# Side-chain replacements in a minibinder against XisI

Target, the XisI protein from Cyanobacteriota: MDKLTQYREAVQKLLSQYASDDHSDDQVEVQLIFDVDRDHYQWMNVGWQGFDRVYRCIIHIDIKDGKIWIQQNLTDQNPAEELIKMGVAREDIVLGLQPPYKRPYTDYGVA

Starting design, a helical minibinder of 76 residues: SPKYSAVTVLEMLVERAKRNQNPDLKKIKRFIRLIKSGKFDMETDGKSMLIIANAYFLYGHIDEDEYEGLMAFLNQ

The target site comprises the loop from L74 to N78, the adjoining helical residues P79 and A80, strand residues including Y55, R56, I58, I70, N73 and L95, and the loop residues L97, Q98 and Y108. All structures and outcomes here are computed predictions that no measurement has verified.

Each design is made from, and compared with, the best so far, called the incumbent. The first incumbent is the starting design, which cannot be placed reliably on the target.

## Y59→I

Binder Y59 lies in helix 3, with no assignable contacts. The Y59→I replacement is predicted to decrease affinity for the target and is not kept. It trades an aromatic ring and hydroxyl for a smaller, branched side chain, but placement remains uncertain, so contacts cannot explain the loss.

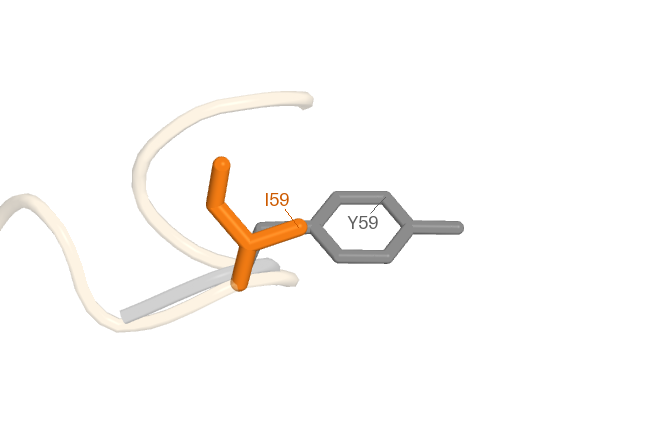
Y59→I, with the old binder laid onto the new pose and no target residue near enough to draw; close-ups show old side chains in gray, new ones in orange and target residues in blue. These views use one predicted model apiece and draw its polar contacts as dashes; some don't hold up in repeat predictions, and the text doesn't count them.

## N20→E

Binder N20, in helix 1, likewise has no defined partner. If N20→E is applied, binding is expected to stay about flat, and the incumbent stands. The backbone of E20 hydrogen-bonds to target R56. Such a bond does not require glutamate, which may be why the added charge brings no evident benefit.

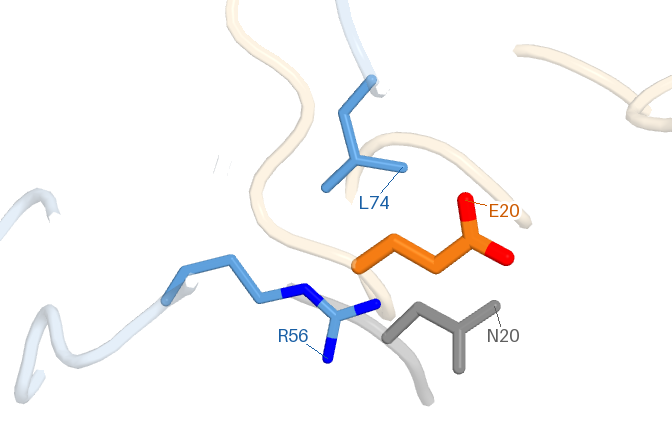
N20→E with target R56 and L74.

## Q21→Y

Binder Q21 sits in the loop after helix 1, its contacts unresolved. The modeled complex suggests that Q21→Y, versus the incumbent, loosens binding, so glutamine stays. Tyrosine is bulkier and less flexible, but without a dependable placement the cause remains open.

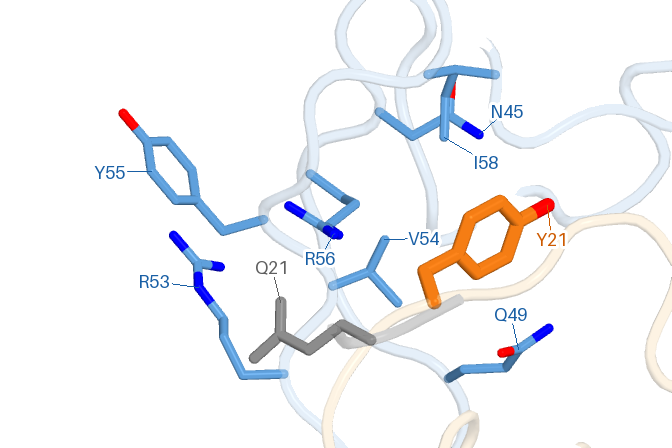
Q21→Y with target residues including R53, Y55, R56 and I58.

## E64→D

Binder E64 belongs to helix 4 and has no established contacts. With E64→D installed, the design is predicted to be a roughly equivalent binder and is not adopted. Shortening the side chain preserves its negative charge and leaves the docking just as uncertain.

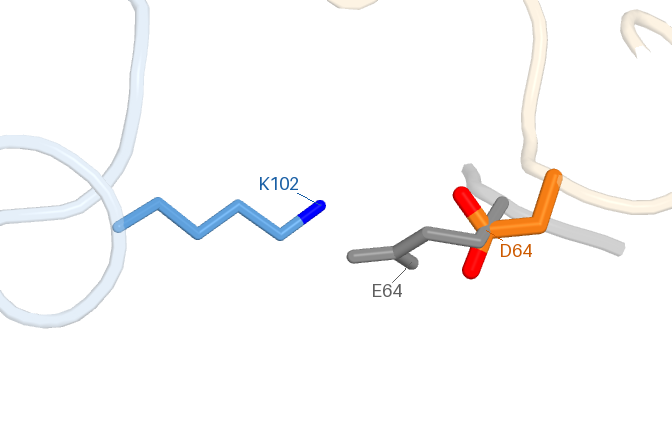
E64→D with target K102.

## I51→K

Binder I51 is a hydrophobic residue of helix 3 whose partners are undefined. The I51→K replacement greatly increases predicted affinity, and this design becomes the incumbent. The binder now takes a well-defined position, with K51 against target D76. A long, positively charged side chain probably suits this acidic, polar stretch better than isoleucine does.

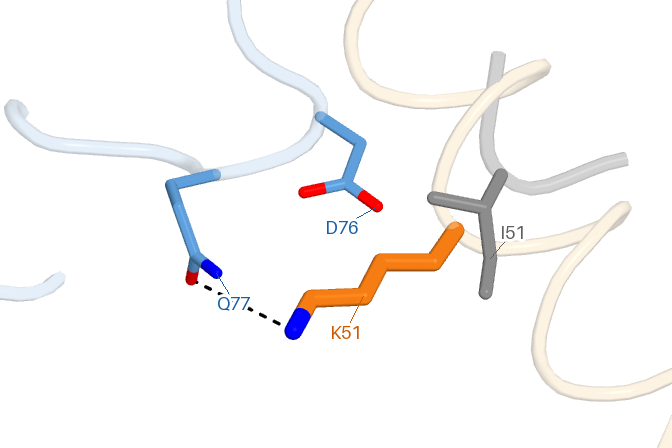
I51→K with target D76 and Q77.

## G60→S

Binder G60, in the loop after helix 3, grazes target L97 and Q98. If G60→S is applied, binding is expected to go down, so glycine is retained. S60 does form a hydrogen bond to target Q98, and the contacts alone do not account for the decline. The turn may need backbone angles that glycine adopts more easily.

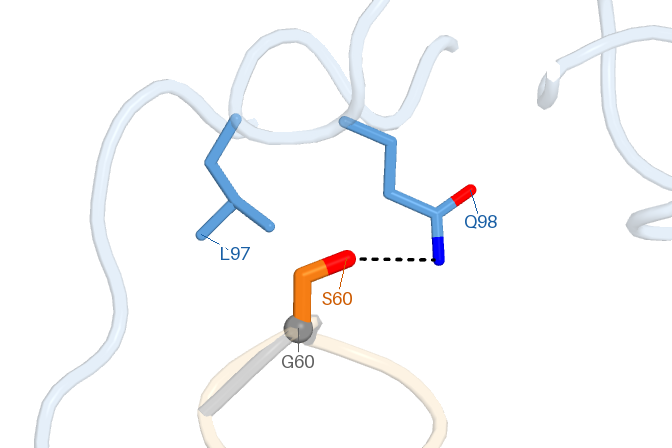
G60→S with target L97 and Q98.

## I52→L

Binder I52, in helix 3, rests against target D76. The modeled complex suggests that I52→L tightens binding, and it joins K51 in the incumbent. L52 still meets target D76, while binder K51 shifts its packing from target D76 to Q77 and binder Y59 loses its packing against target L95. Leucine's greater preference for helices, or its different branching, may seat helix 3 more favorably.

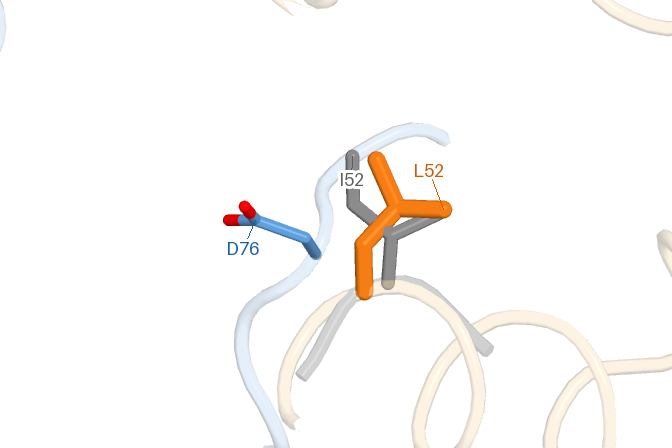
I52→L with target D76.

## G60→S in the L52 background

Binder G60 now only brushes target Q98. With G60→S installed, the design is again predicted to be an inferior binder and is set aside. S60 makes marginal contact with target Q98 and K102, while binder P23 and Y59 gain packing against target T75 and L95, respectively. A second decline despite added contacts supports the inference that this turn prefers glycine.

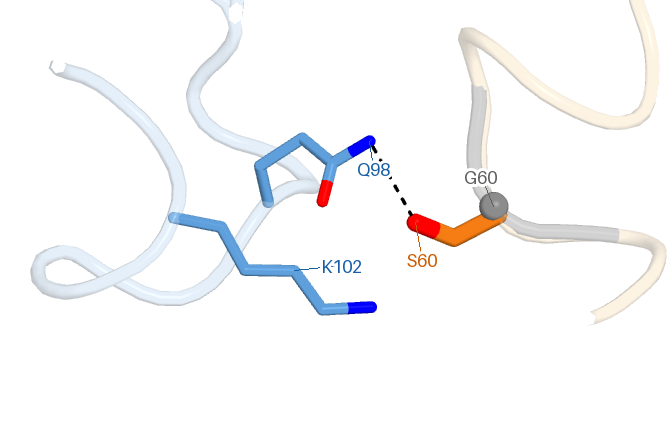
G60→S with target Q98 and K102.

## N22→S

Binder N22, in the loop before helix 2, hydrogen-bonds to the backbone of target L74. The N22→S replacement leaves predicted affinity essentially unaltered and is not carried forward. Serine makes the same bond, which plausibly explains the tolerance. Elsewhere, binder N20 and D24 settle against target L74 and T75, respectively, and binder K51 loses its packing with target Q77.

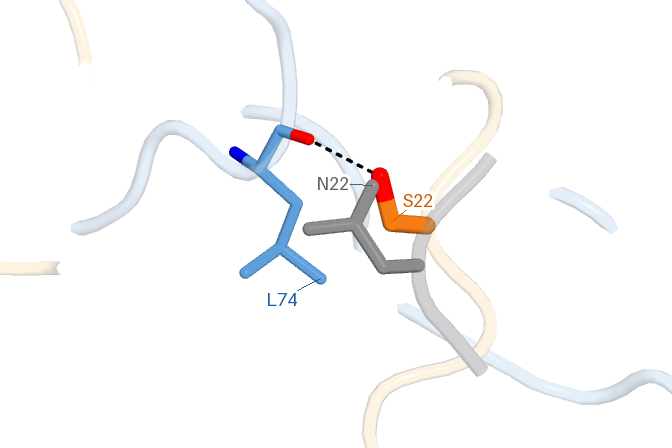
N22→S with target L74.

## K51→S and A55→L

In binder helix 3, K51 lies against target Q77 and hydrogen-bonds to it, while A55 contacts target D76. If K51→S and A55→L are applied, binding is expected to drop sharply, and the incumbent stands. The binder no longer docks in a reliable position. Serine may lack the necessary reach and charge, or leucine may crowd the target loop; this design cannot separate the two.

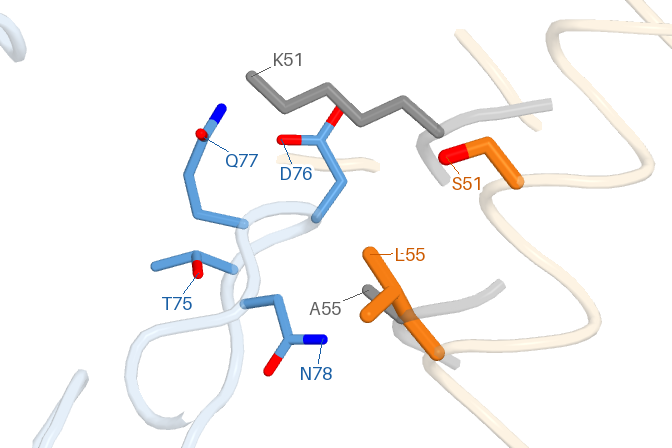
K51→S and A55→L with target T75, D76, Q77 and N78.

## I62→A

Binder I62, in the loop before helix 4, has no persistent contact with the target. The modeled complex suggests that I62→A does not appreciably change binding, so isoleucine stays. A62 also lacks a steady partner, probably explaining why the trimming matters little. Binder P23 gains packing with target T75, and binder Q21 loses a hydrogen bond to the backbone of target R53.

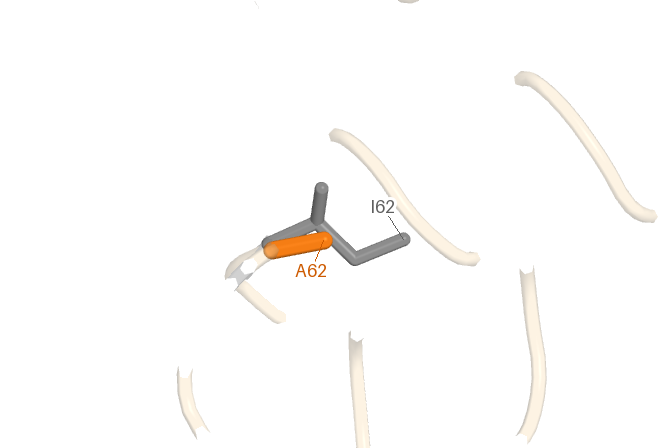
I62→A, with no target residue close enough to draw.

## D24→M and Y56→F

Binder D24, in helix 2, presses against target D76 and hydrogen-bonds to its backbone, bringing two negative charges together. Binder Y56, in helix 3, contacts the same aspartate. With D24→M and Y56→F installed, the design is predicted to be a superior binder, and both enter the incumbent.

M24 lies across target T75 and D76, whereas F56 only skims target L74 and T75. Binder Q21 loses its bond to the target R53 backbone, and binder K51 its packing with target Q77. Relief of charge repulsion is a plausible reason for the gain, although neither replacement is tested alone.

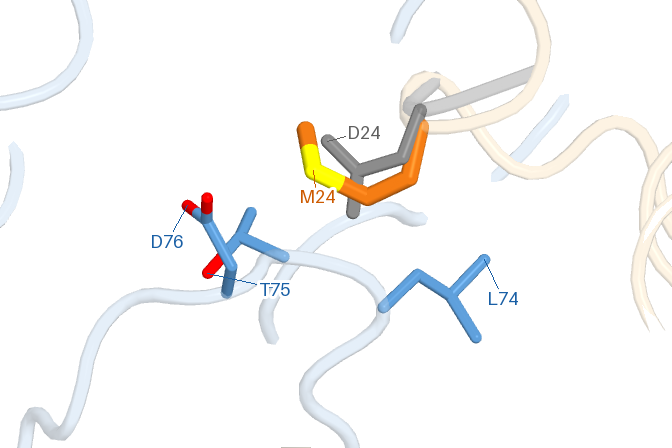
D24→M with target L74, T75 and D76.

## L52→R

Binder L52 sits against target D76 from helix 3. The L52→R replacement greatly decreases predicted affinity, so leucine remains. R52 keeps the contact and even forms a salt bridge with target D76. Binder Q21, F56 and Y59 gain contacts with target R53, D76 and L95, respectively, but packing is lost between binder P23 and target L74 and between binder Y59 and target I70. Accommodating arginine may disturb these hydrophobic contacts at a cost that the salt bridge cannot repay.

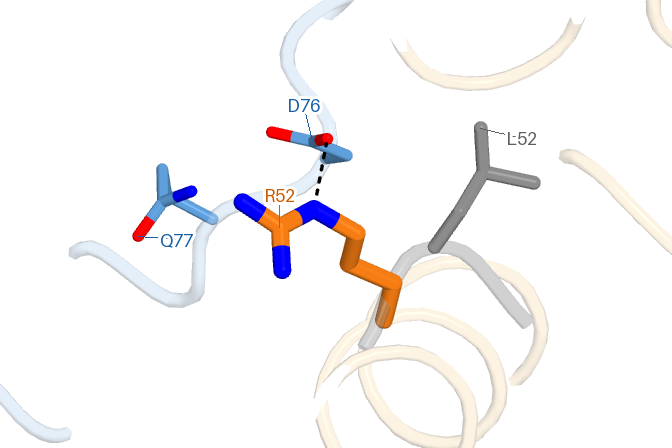
L52→R with target D76 and Q77.

## L58→Y

Binder L58, in helix 3, nestles against target L95 and Y108, and its backbone hydrogen-bonds to target Q98. If L58→Y is applied, binding is expected to go down, and the incumbent is unchanged. Y58 loses these interactions and makes only glancing contact with target N78, L95 and Q98. The rigid ring probably fits this patch less well than leucine.

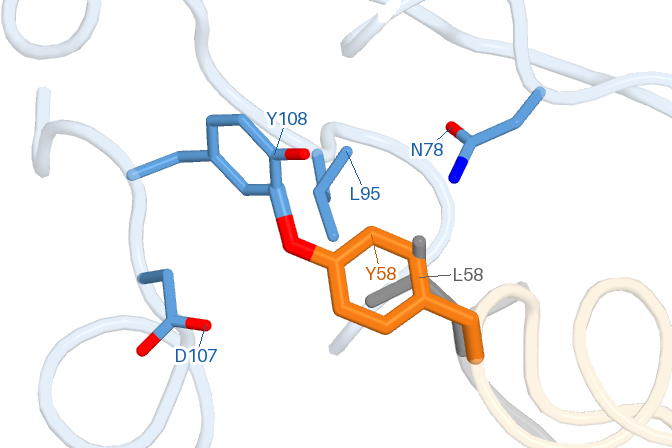
L58→Y with target N78, L95, D107 and Y108.

## N22→S and M24→Q

Binder loop residue N22 contacts target L74 and bonds to its backbone, while M24 of binder helix 2 covers target T75 and D76. The modeled complex suggests that N22→S with M24→Q loosens binding, and neither is kept. S22 scarcely reaches target L74, Q24 retains methionine's partners, and binder Y59 gains packing with target L95. The earlier neutrality of N22→S casts suspicion on the more polar glutamine. However, serine kept its hydrogen bond in that background and loses it here, so either replacement could contribute.

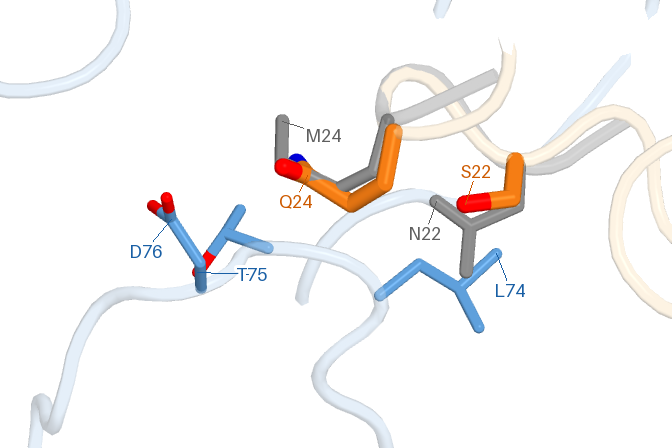
N22→S and M24→Q with target L74, T75 and D76.

## A55→I and L58→V

In binder helix 3, A55 abuts target D76, while L58 contacts target L95 and Y108 and bonds through its backbone to target Q98. With A55→I and L58→V installed, the design is predicted to be an inferior binder and is not adopted.

I55 spreads over target D76, Q77 and N78, while V58 keeps the backbone bond but loses the hydrophobic packing. Binder P23 and L52 lose packing with target L74 and D76, respectively, and binder Y59 gains it with target L95. Extra bulk at position 55, shorter reach at 58, or both may be responsible.

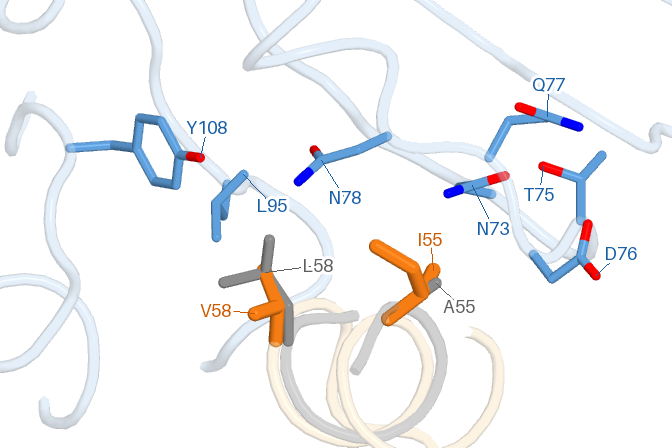
A55→I and L58→V with target residues including D76, Q77, N78, L95 and Y108.

## The design carrying D24→M, I51→K, I52→L and Y56→F

The best design overall: SPKYSAVTVLEMLVERAKRNQNPMLKKIKRFIRLIKSGKFDMETDGKSMLKLANAFFLYGHIDEDEYEGLMAFLNQ

Its predicted binding is far better than that of the starting design, and its interface is modeled with confidence.

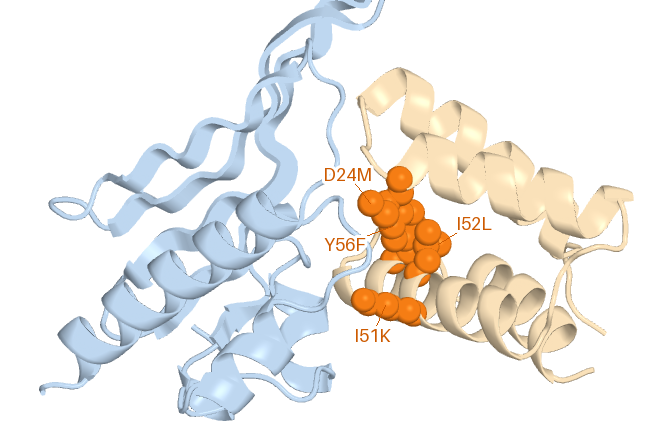
The whole final complex, with the target in pale blue, the binder in pale orange and side chains that differ from the start as orange spheres.

## What XisI wants from a binder

The predictions favor surrounding target D76 with uncharged packing groups and well-placed lysines. Binder M24, L52 and A55 supply the packing, K27 forms a salt bridge, and K51 lies against the aspartate while hydrogen-bonding to target Q77. Lysine at 51 and leucine at 52 are each supported by a single replacement; methionine at 24 and phenylalanine at 56 are supported only as a pair.

Further along helix 3, the models favor leucine at 58, against target L95 and Y108, and tyrosine at 59. Binder Y59 contacts target I70, N73, N78, P79 and L97, and hydrogen-bonds to target N78 and the A80 backbone. Glycine is preferred at binder position 60, beside H61, which bonds to the target N73 backbone.

Binder residues 20 to 23 provide another anchor. The N20 backbone bonds to target R56, the polar side chains of Q21 and N22 bond to the backbones of target Y55 and L74, respectively, and P23 rests against target I58 and L74.

The predictions disfavor tyrosine at binder position 21 or 58, arginine at 52, isoleucine at 59 and serine at 60. Paired replacements also caution, less firmly, against an acidic or polar residue at 24, bulk at 55 and shorter side chains at 51 or 58. An added hydrogen bond or salt bridge does not by itself improve predicted binding, and appears to matter less than preserving the surrounding fit.